Client: My target is a winged helix-turn-helix domain, and my binder is a nanobody.

Target: MAEKKAAEKKVAEKTTAAKKKTTTKKSVAKKSEVLVDAENAGFRAGDVYQALSAVGTALSVAELAEKTGKTEAEVLLGIGWLLKEGKVKGLEGKVVLA

Starting nanobody: QVQLQESGGGLEQAGDSLRLSCAASGLTFSKYTMGWFRQAPGKEREFVAYISSNGGSTYYTNSVKGRFTISRDNAKNTVYLQMNSLKPEDTAVYYCARAKRGGFMEDDDYVDYWGQGTQVTVSS

Backbone model:
Amino acid sequence: MAEKKAAEKKVAEKTTAAKKKTTTKKSVAKKSEVLVDAENAGFRAGDVYQALSAVGTALSVAELAEKTGKTEAEVLLGIGWLLKEGKVKGLEGKVVLA
Amino acid sequence: QVQLQESGGGLEQAGDSLRLSCAASGLTFSKYTMGWFRQAPGKEREFVAYISSNGGSTYYTNSVKGRFTISRDNAKNTVYLQMNSLKPEDTAVYYCARAKRGGFMEDDDYVDYWGQGTQVTVSS
């Protein structure tokens, strides 16, 4: 009538496996895919501008990343350029053509 | 002195293909975004296509997507526009252009050097 100790052993093994999985993600801290220069910023601006022109409504950073196939960091680089140029504006945490 | 010289324009029939070339001199071509603009009679000059310095990124205006291809050869300091399935609405003077800085060439404000232009005429 005391077979519940085998179940506790299995739960402990699950938590150990989950810990190992989370530690393998530390090597992903490298951010080399975001090139910081004027040309790349302009092309990321083009990605955002074309996506906003296609839908005609405000989009979030996450929505822009999905539609452009770029990372949120790349999208933010493009948004910054377009904001400085006056081609977009913020709207309730989203971005819309100005 | 920076110079951009277009060539390859001419008279074509609808459905034909044509390839434009733009040779650059007096500048460091390989560090710049390059593009093509066009101006039809009585209209404002509009962007057609532009290409990043290493050729890895391209943009096209909607009316030419799938028909026109921009490319470049940095060893020859030359940018090309392959124009397929030509339409009468493609009739214009075509200008080679170099970006000021950055890779955004959606209008004239971002261009620092222009070619003299080459005429493309498409008859129906």

Where do they meet?

Consultant: The site is mostly helical, covering target residues between A38 and A54 plus W81, L82 and E85, with K70 and K87 in loops. Numbering is sequential along each chain, not an antibody scheme. All structures and outcomes here are computed, and none has been measured.

Client: Each variant builds on the best design so far, the parent. What does S57G in CDR2 do?

Consultant: It is predicted to be harmless. Serine rests against target F43 and glycine only grazes it, so that contact seems to count for little. The parent keeps serine.

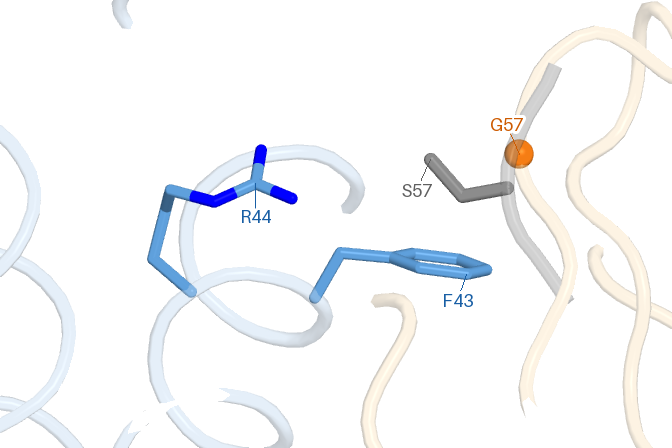
S57G beside target F43 and R44, with the old side chain gray, the new one orange and target residues blue. These views use one predicted model apiece and draw its polar contacts as dashes; the discussion ignores those that don't recur across predictions.

Client: What about S57D with two CDR3 substitutions, G102Q/F104Y?

Consultant: The trio is expected to help and becomes the parent. D57 still lies against target F43 and adds a salt bridge to R44, while Q102 only brushes A38. Y104 keeps the phenylalanine's contacts with target G42, A45 and W81 but gives up G46, Y49, L82 and K87. Hydrogen bonds to target Q50 shift from binder E106 to K65 and the Y60 backbone. The salt bridge is a plausible benefit, but this variant cannot apportion credit.

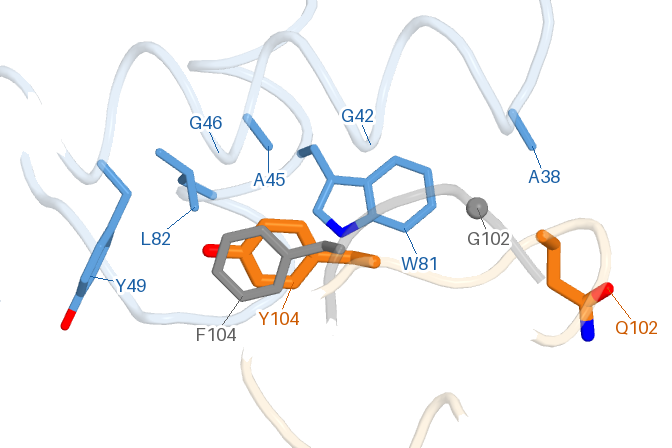
F104Y and G102Q with target A38, G42, A45, G46, Y49, W81 and L82.

Client: And Y32A in CDR1?

Consultant: It ranks about level with the parent and is not kept. Either side chain scarcely reaches target E39, so the ring seems to add little to the interface.

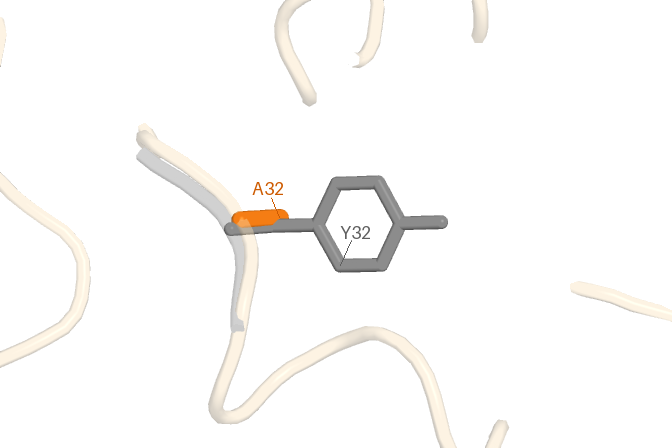
Y32A, with no target residue near enough to be drawn.

Client: How does G103E in CDR3 fare?

Consultant: It is expected to hurt. Glycine skims target A38 and W81, whereas glutamate skims only A38 and finds no charged partner. The loop may need glycine's small size or flexibility.

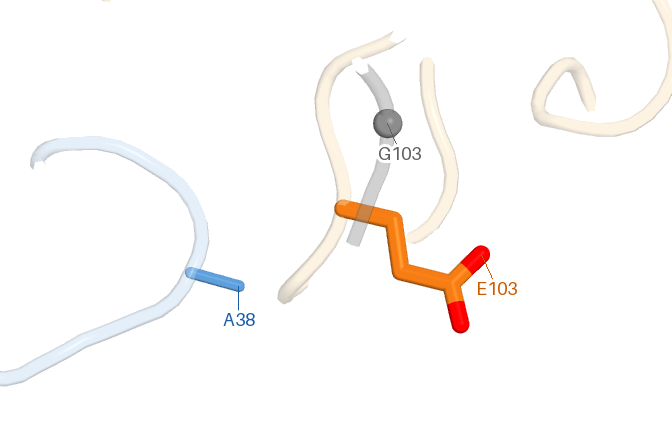
G103E near target A38.

Client: What happens with Y59E in CDR2?

Consultant: Binding is predicted to weaken greatly. Tyrosine covers target F43, G46 and Q50 and hydrogen-bonds to Q50. With glutamate, the complex cannot be modelled reliably, so the new contacts are unknown. A negative charge probably suits neither the nonpolar patch nor nearby target D47.

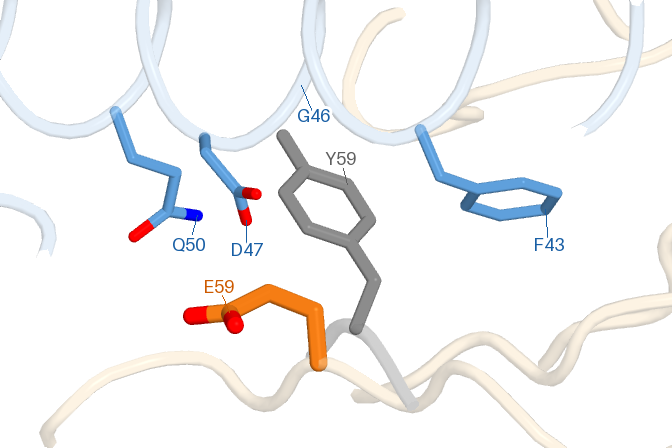
Y59E with target F43, G46, D47 and Q50.

Client: And T33P in CDR1?

Consultant: That ranks lower. Threonine hydrogen-bonds to target E39 and leans on F43, while proline merely sits against E39. Proline has no hydrogen-bond donor, which likely explains part of the cost.

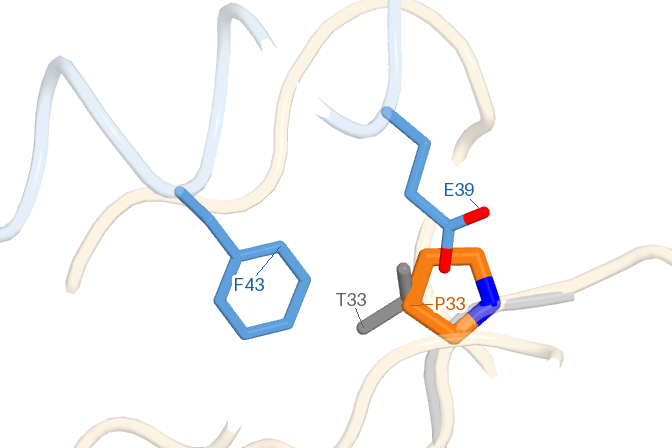
T33P with target E39 and F43, the old binder laid onto the new pose.

Client: What does D57G do?

Consultant: It is predicted to be harmful. The salt bridge to target R44 disappears, and contact with F43 fades. Since replacing serine with glycine made little difference earlier, aspartate's charge is probably what matters.

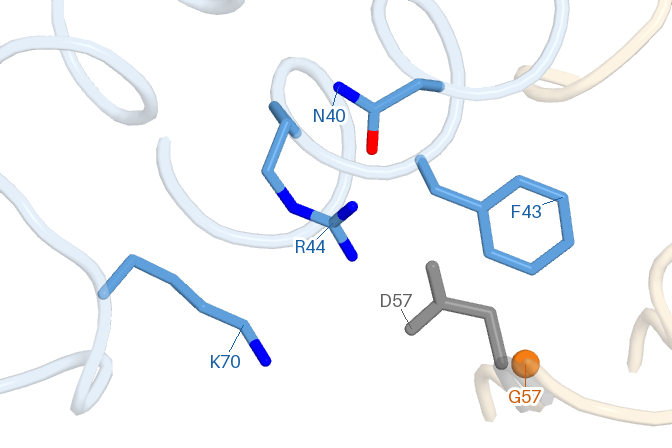
D57G with target N40, F43, R44 and K70.

Client: How about K100R in CDR3?

Consultant: No real change is expected, and lysine stays. Both residues are positively charged, and neither makes lasting contact with the target.

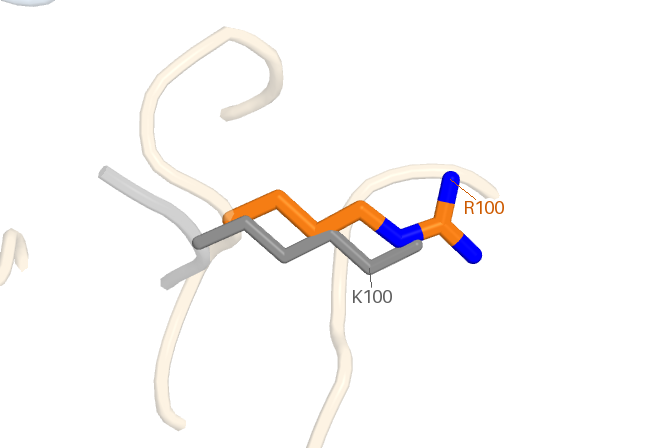
K100R, with no target residue close enough to show.

Client: And Y50F in CDR2?

Consultant: It is predicted to be harmless, though with no gain to carry forward. Both rings sit against target F43, suggesting that the hydroxyl is dispensable.

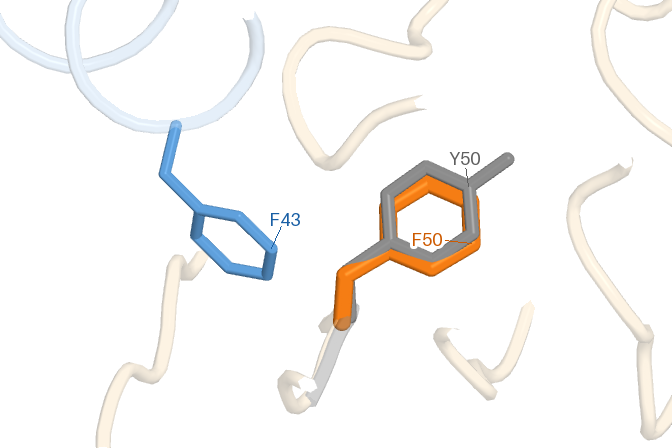
Y50F beside target F43.

Client: What about T33N/D57Y/R101K, across all three CDRs?

Consultant: This variant ranks far lower, and no dependable binding arrangement emerges. It replaces the binder's threonine at target E39 and its aspartate at R44, along with a CDR3 arginine that has no stable target contact. Disturbing both polar anchors is a likely cause, but no single substitution can be blamed.

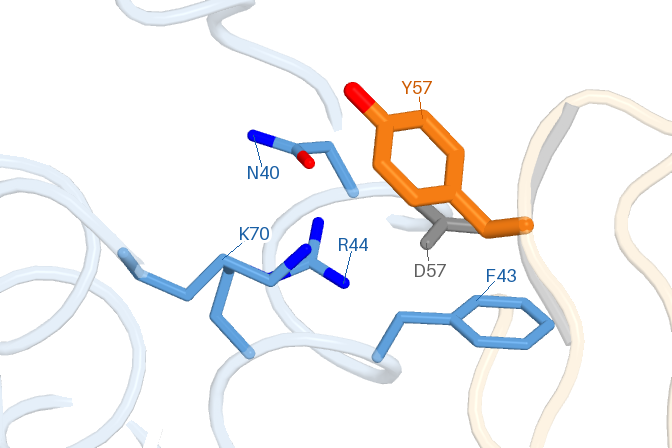
D57Y with target N40, F43, R44 and K70, the variant laid onto the parent's pose.

Client: How does Y59I fare?

Consultant: It is predicted to strengthen binding greatly and becomes the parent. Isoleucine retains target F43 and G46, trading tyrosine's contacts with Q50 for one with D47. Binder Y60 and K65 also lose their hydrogen bonds to Q50, but framework F47 now lies against it. Binder Q102 settles on target E39, and Y104 on G46. A compact, nonpolar side chain may let the surfaces fit more closely than either a long ring or a charge does.

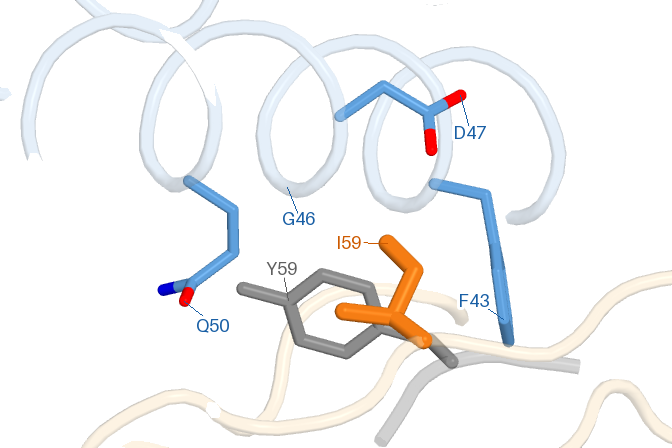
Y59I with target F43, G46, D47 and Q50.

Client: And E106N in CDR3?

Consultant: This is expected to help, so it joins the parent. In the Y59I design, glutamate lies against target G46 and Q50 and hydrogen-bonds to Q50. Asparagine keeps just the hydrogen bond. A shorter, neutral side chain may make that bond without the cost of partly burying a charge.

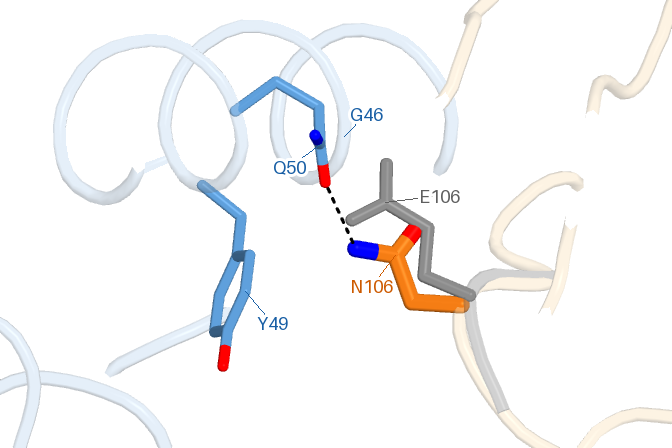
E106N with target G46, Y49 and Q50.

Client: What does I51M in CDR2 do?

Consultant: It is predicted to be very harmful. Both residues hardly meet target F43, so their own contacts do not explain it. Elsewhere, binder F47 and N106 lose target Q50, and Y110 loses K87. Position 51 usually faces a nanobody's core, so methionine may shift the binding surface from beneath.

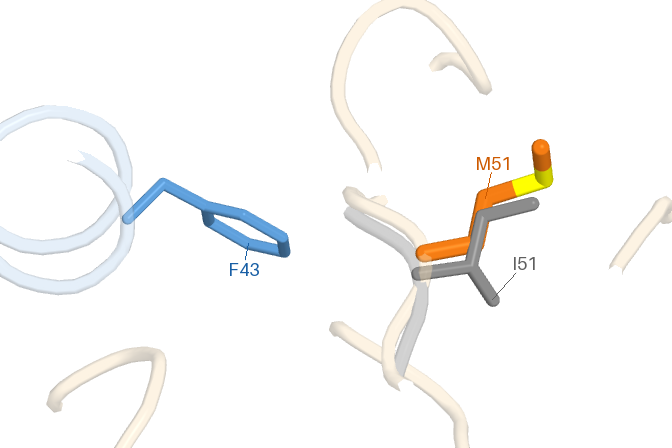
I51M near target F43.

Client: How about G103S?

Consultant: It ranks below the parent. Glycine now lightly touches target E39, G42 and F43, whereas serine only brushes W81. Binder Y104 loses target G46, and F47 and N106 lose Q50. With serine and glutamate both unfavorable, the loop's shape probably depends on glycine here.

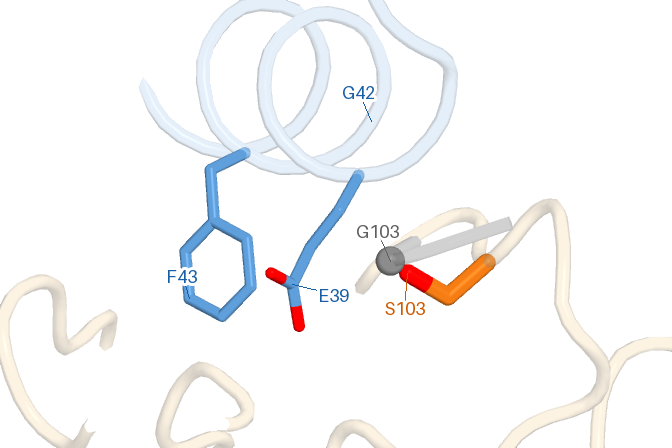
G103S with target E39, G42 and F43.

Client: And Y50T?

Consultant: Weaker binding is predicted. Threonine still reaches target F43, but binder I59 loses target D47, and F47 and N106 lose Q50. Since phenylalanine is tolerated, a bulky ring seems to support the surrounding interface.

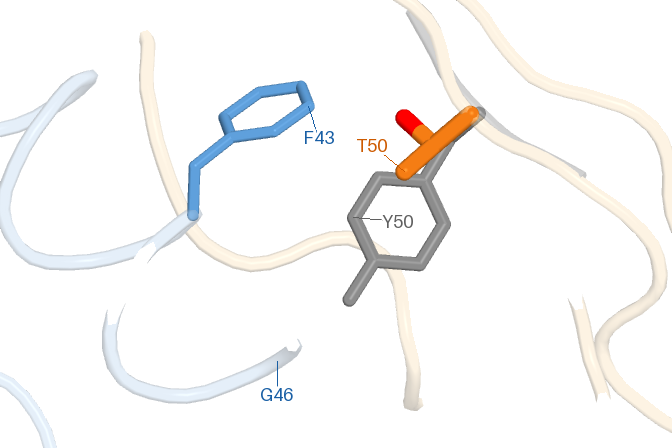
Y50T with target F43 and G46.

Client: What about S53D/I59V in CDR2 together with Y110E in CDR3?

Consultant: The combination is expected to hurt. D53 keeps serine's backbone hydrogen bond to target E39, but replaces the side-chain bond with a like charge. V59 holds target F43 and G46 without reaching D47. E110 gives up tyrosine's packing on target W81 and K87 and its hydrogen bond to E85, though binder Q102 gains W81. Any of the three could contribute.

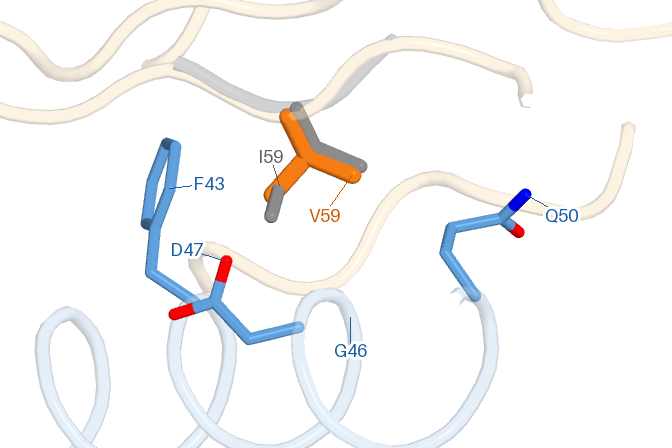
I59V with target F43, G46, D47 and Q50.

Client: And Y104V?

Consultant: It is predicted to weaken binding. Tyrosine spans target G42, A45, G46, W81 and L82, while valine reaches only W81. Binder N106 also loses its bond to target Q50, D107 its salt bridge to K87, and Y110 its contact with W81. The large ring probably fills this hollow and steadies the rest of CDR3.

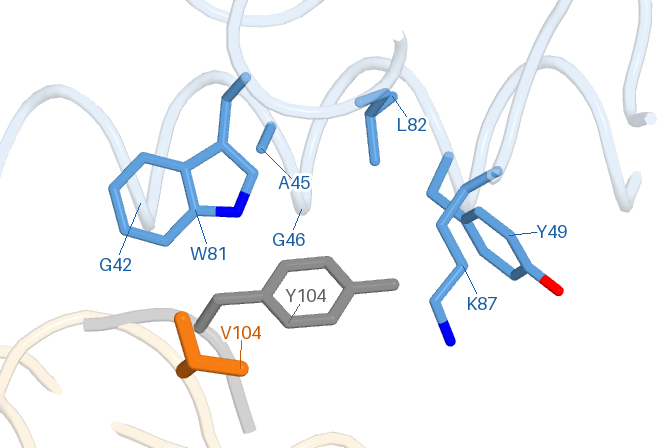
Y104V with target G42, A45, G46, Y49, W81, L82 and K87.

Client: Which design ranks highest overall?

Consultant: The one carrying S57D/Y59I/G102Q/F104Y/E106N. It ranks far above the start, and its interface is modelled with confidence.

Final nanobody: QVQLQESGGGLEQAGDSLRLSCAASGLTFSKYTMGWFRQAPGKEREFVAYISSNGGDTIYTNSVKGRFTISRDNAKNTVYLQMNSLKPEDTAVYYCARAKRQGYMNDDDYVDYWGQGTQVTVSS

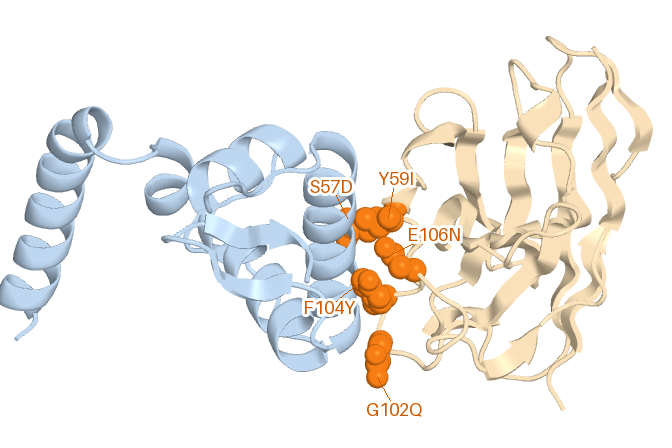
The final complex, with the target pale blue, the binder pale orange and side chains that differ from the start as orange spheres.

Client: What does this target want from a binder?

Consultant: The predictions favor surrounding target F43 with an aromatic ring at binder position 50 and a compact, nonpolar isoleucine at 59. They also favor a large ring at 104, in the hollow between target G42 and W81. Around these, the preferred polar partners are binder T33 and S53 for target E39, an aspartate at 57 for R44, and a neutral asparagine at 106 for Q50. Binder D107 and Y110 engage target K87 and E85 in the model, though neither is varied alone.

Binder I51 and G103 are best preserved despite their faint contacts, while 32 and 100 tolerate the substitutions tried. The predictions argue against glutamate at 59, proline at 33, small side chains at 50 or 104 and, less certainly, a negative charge facing target E39.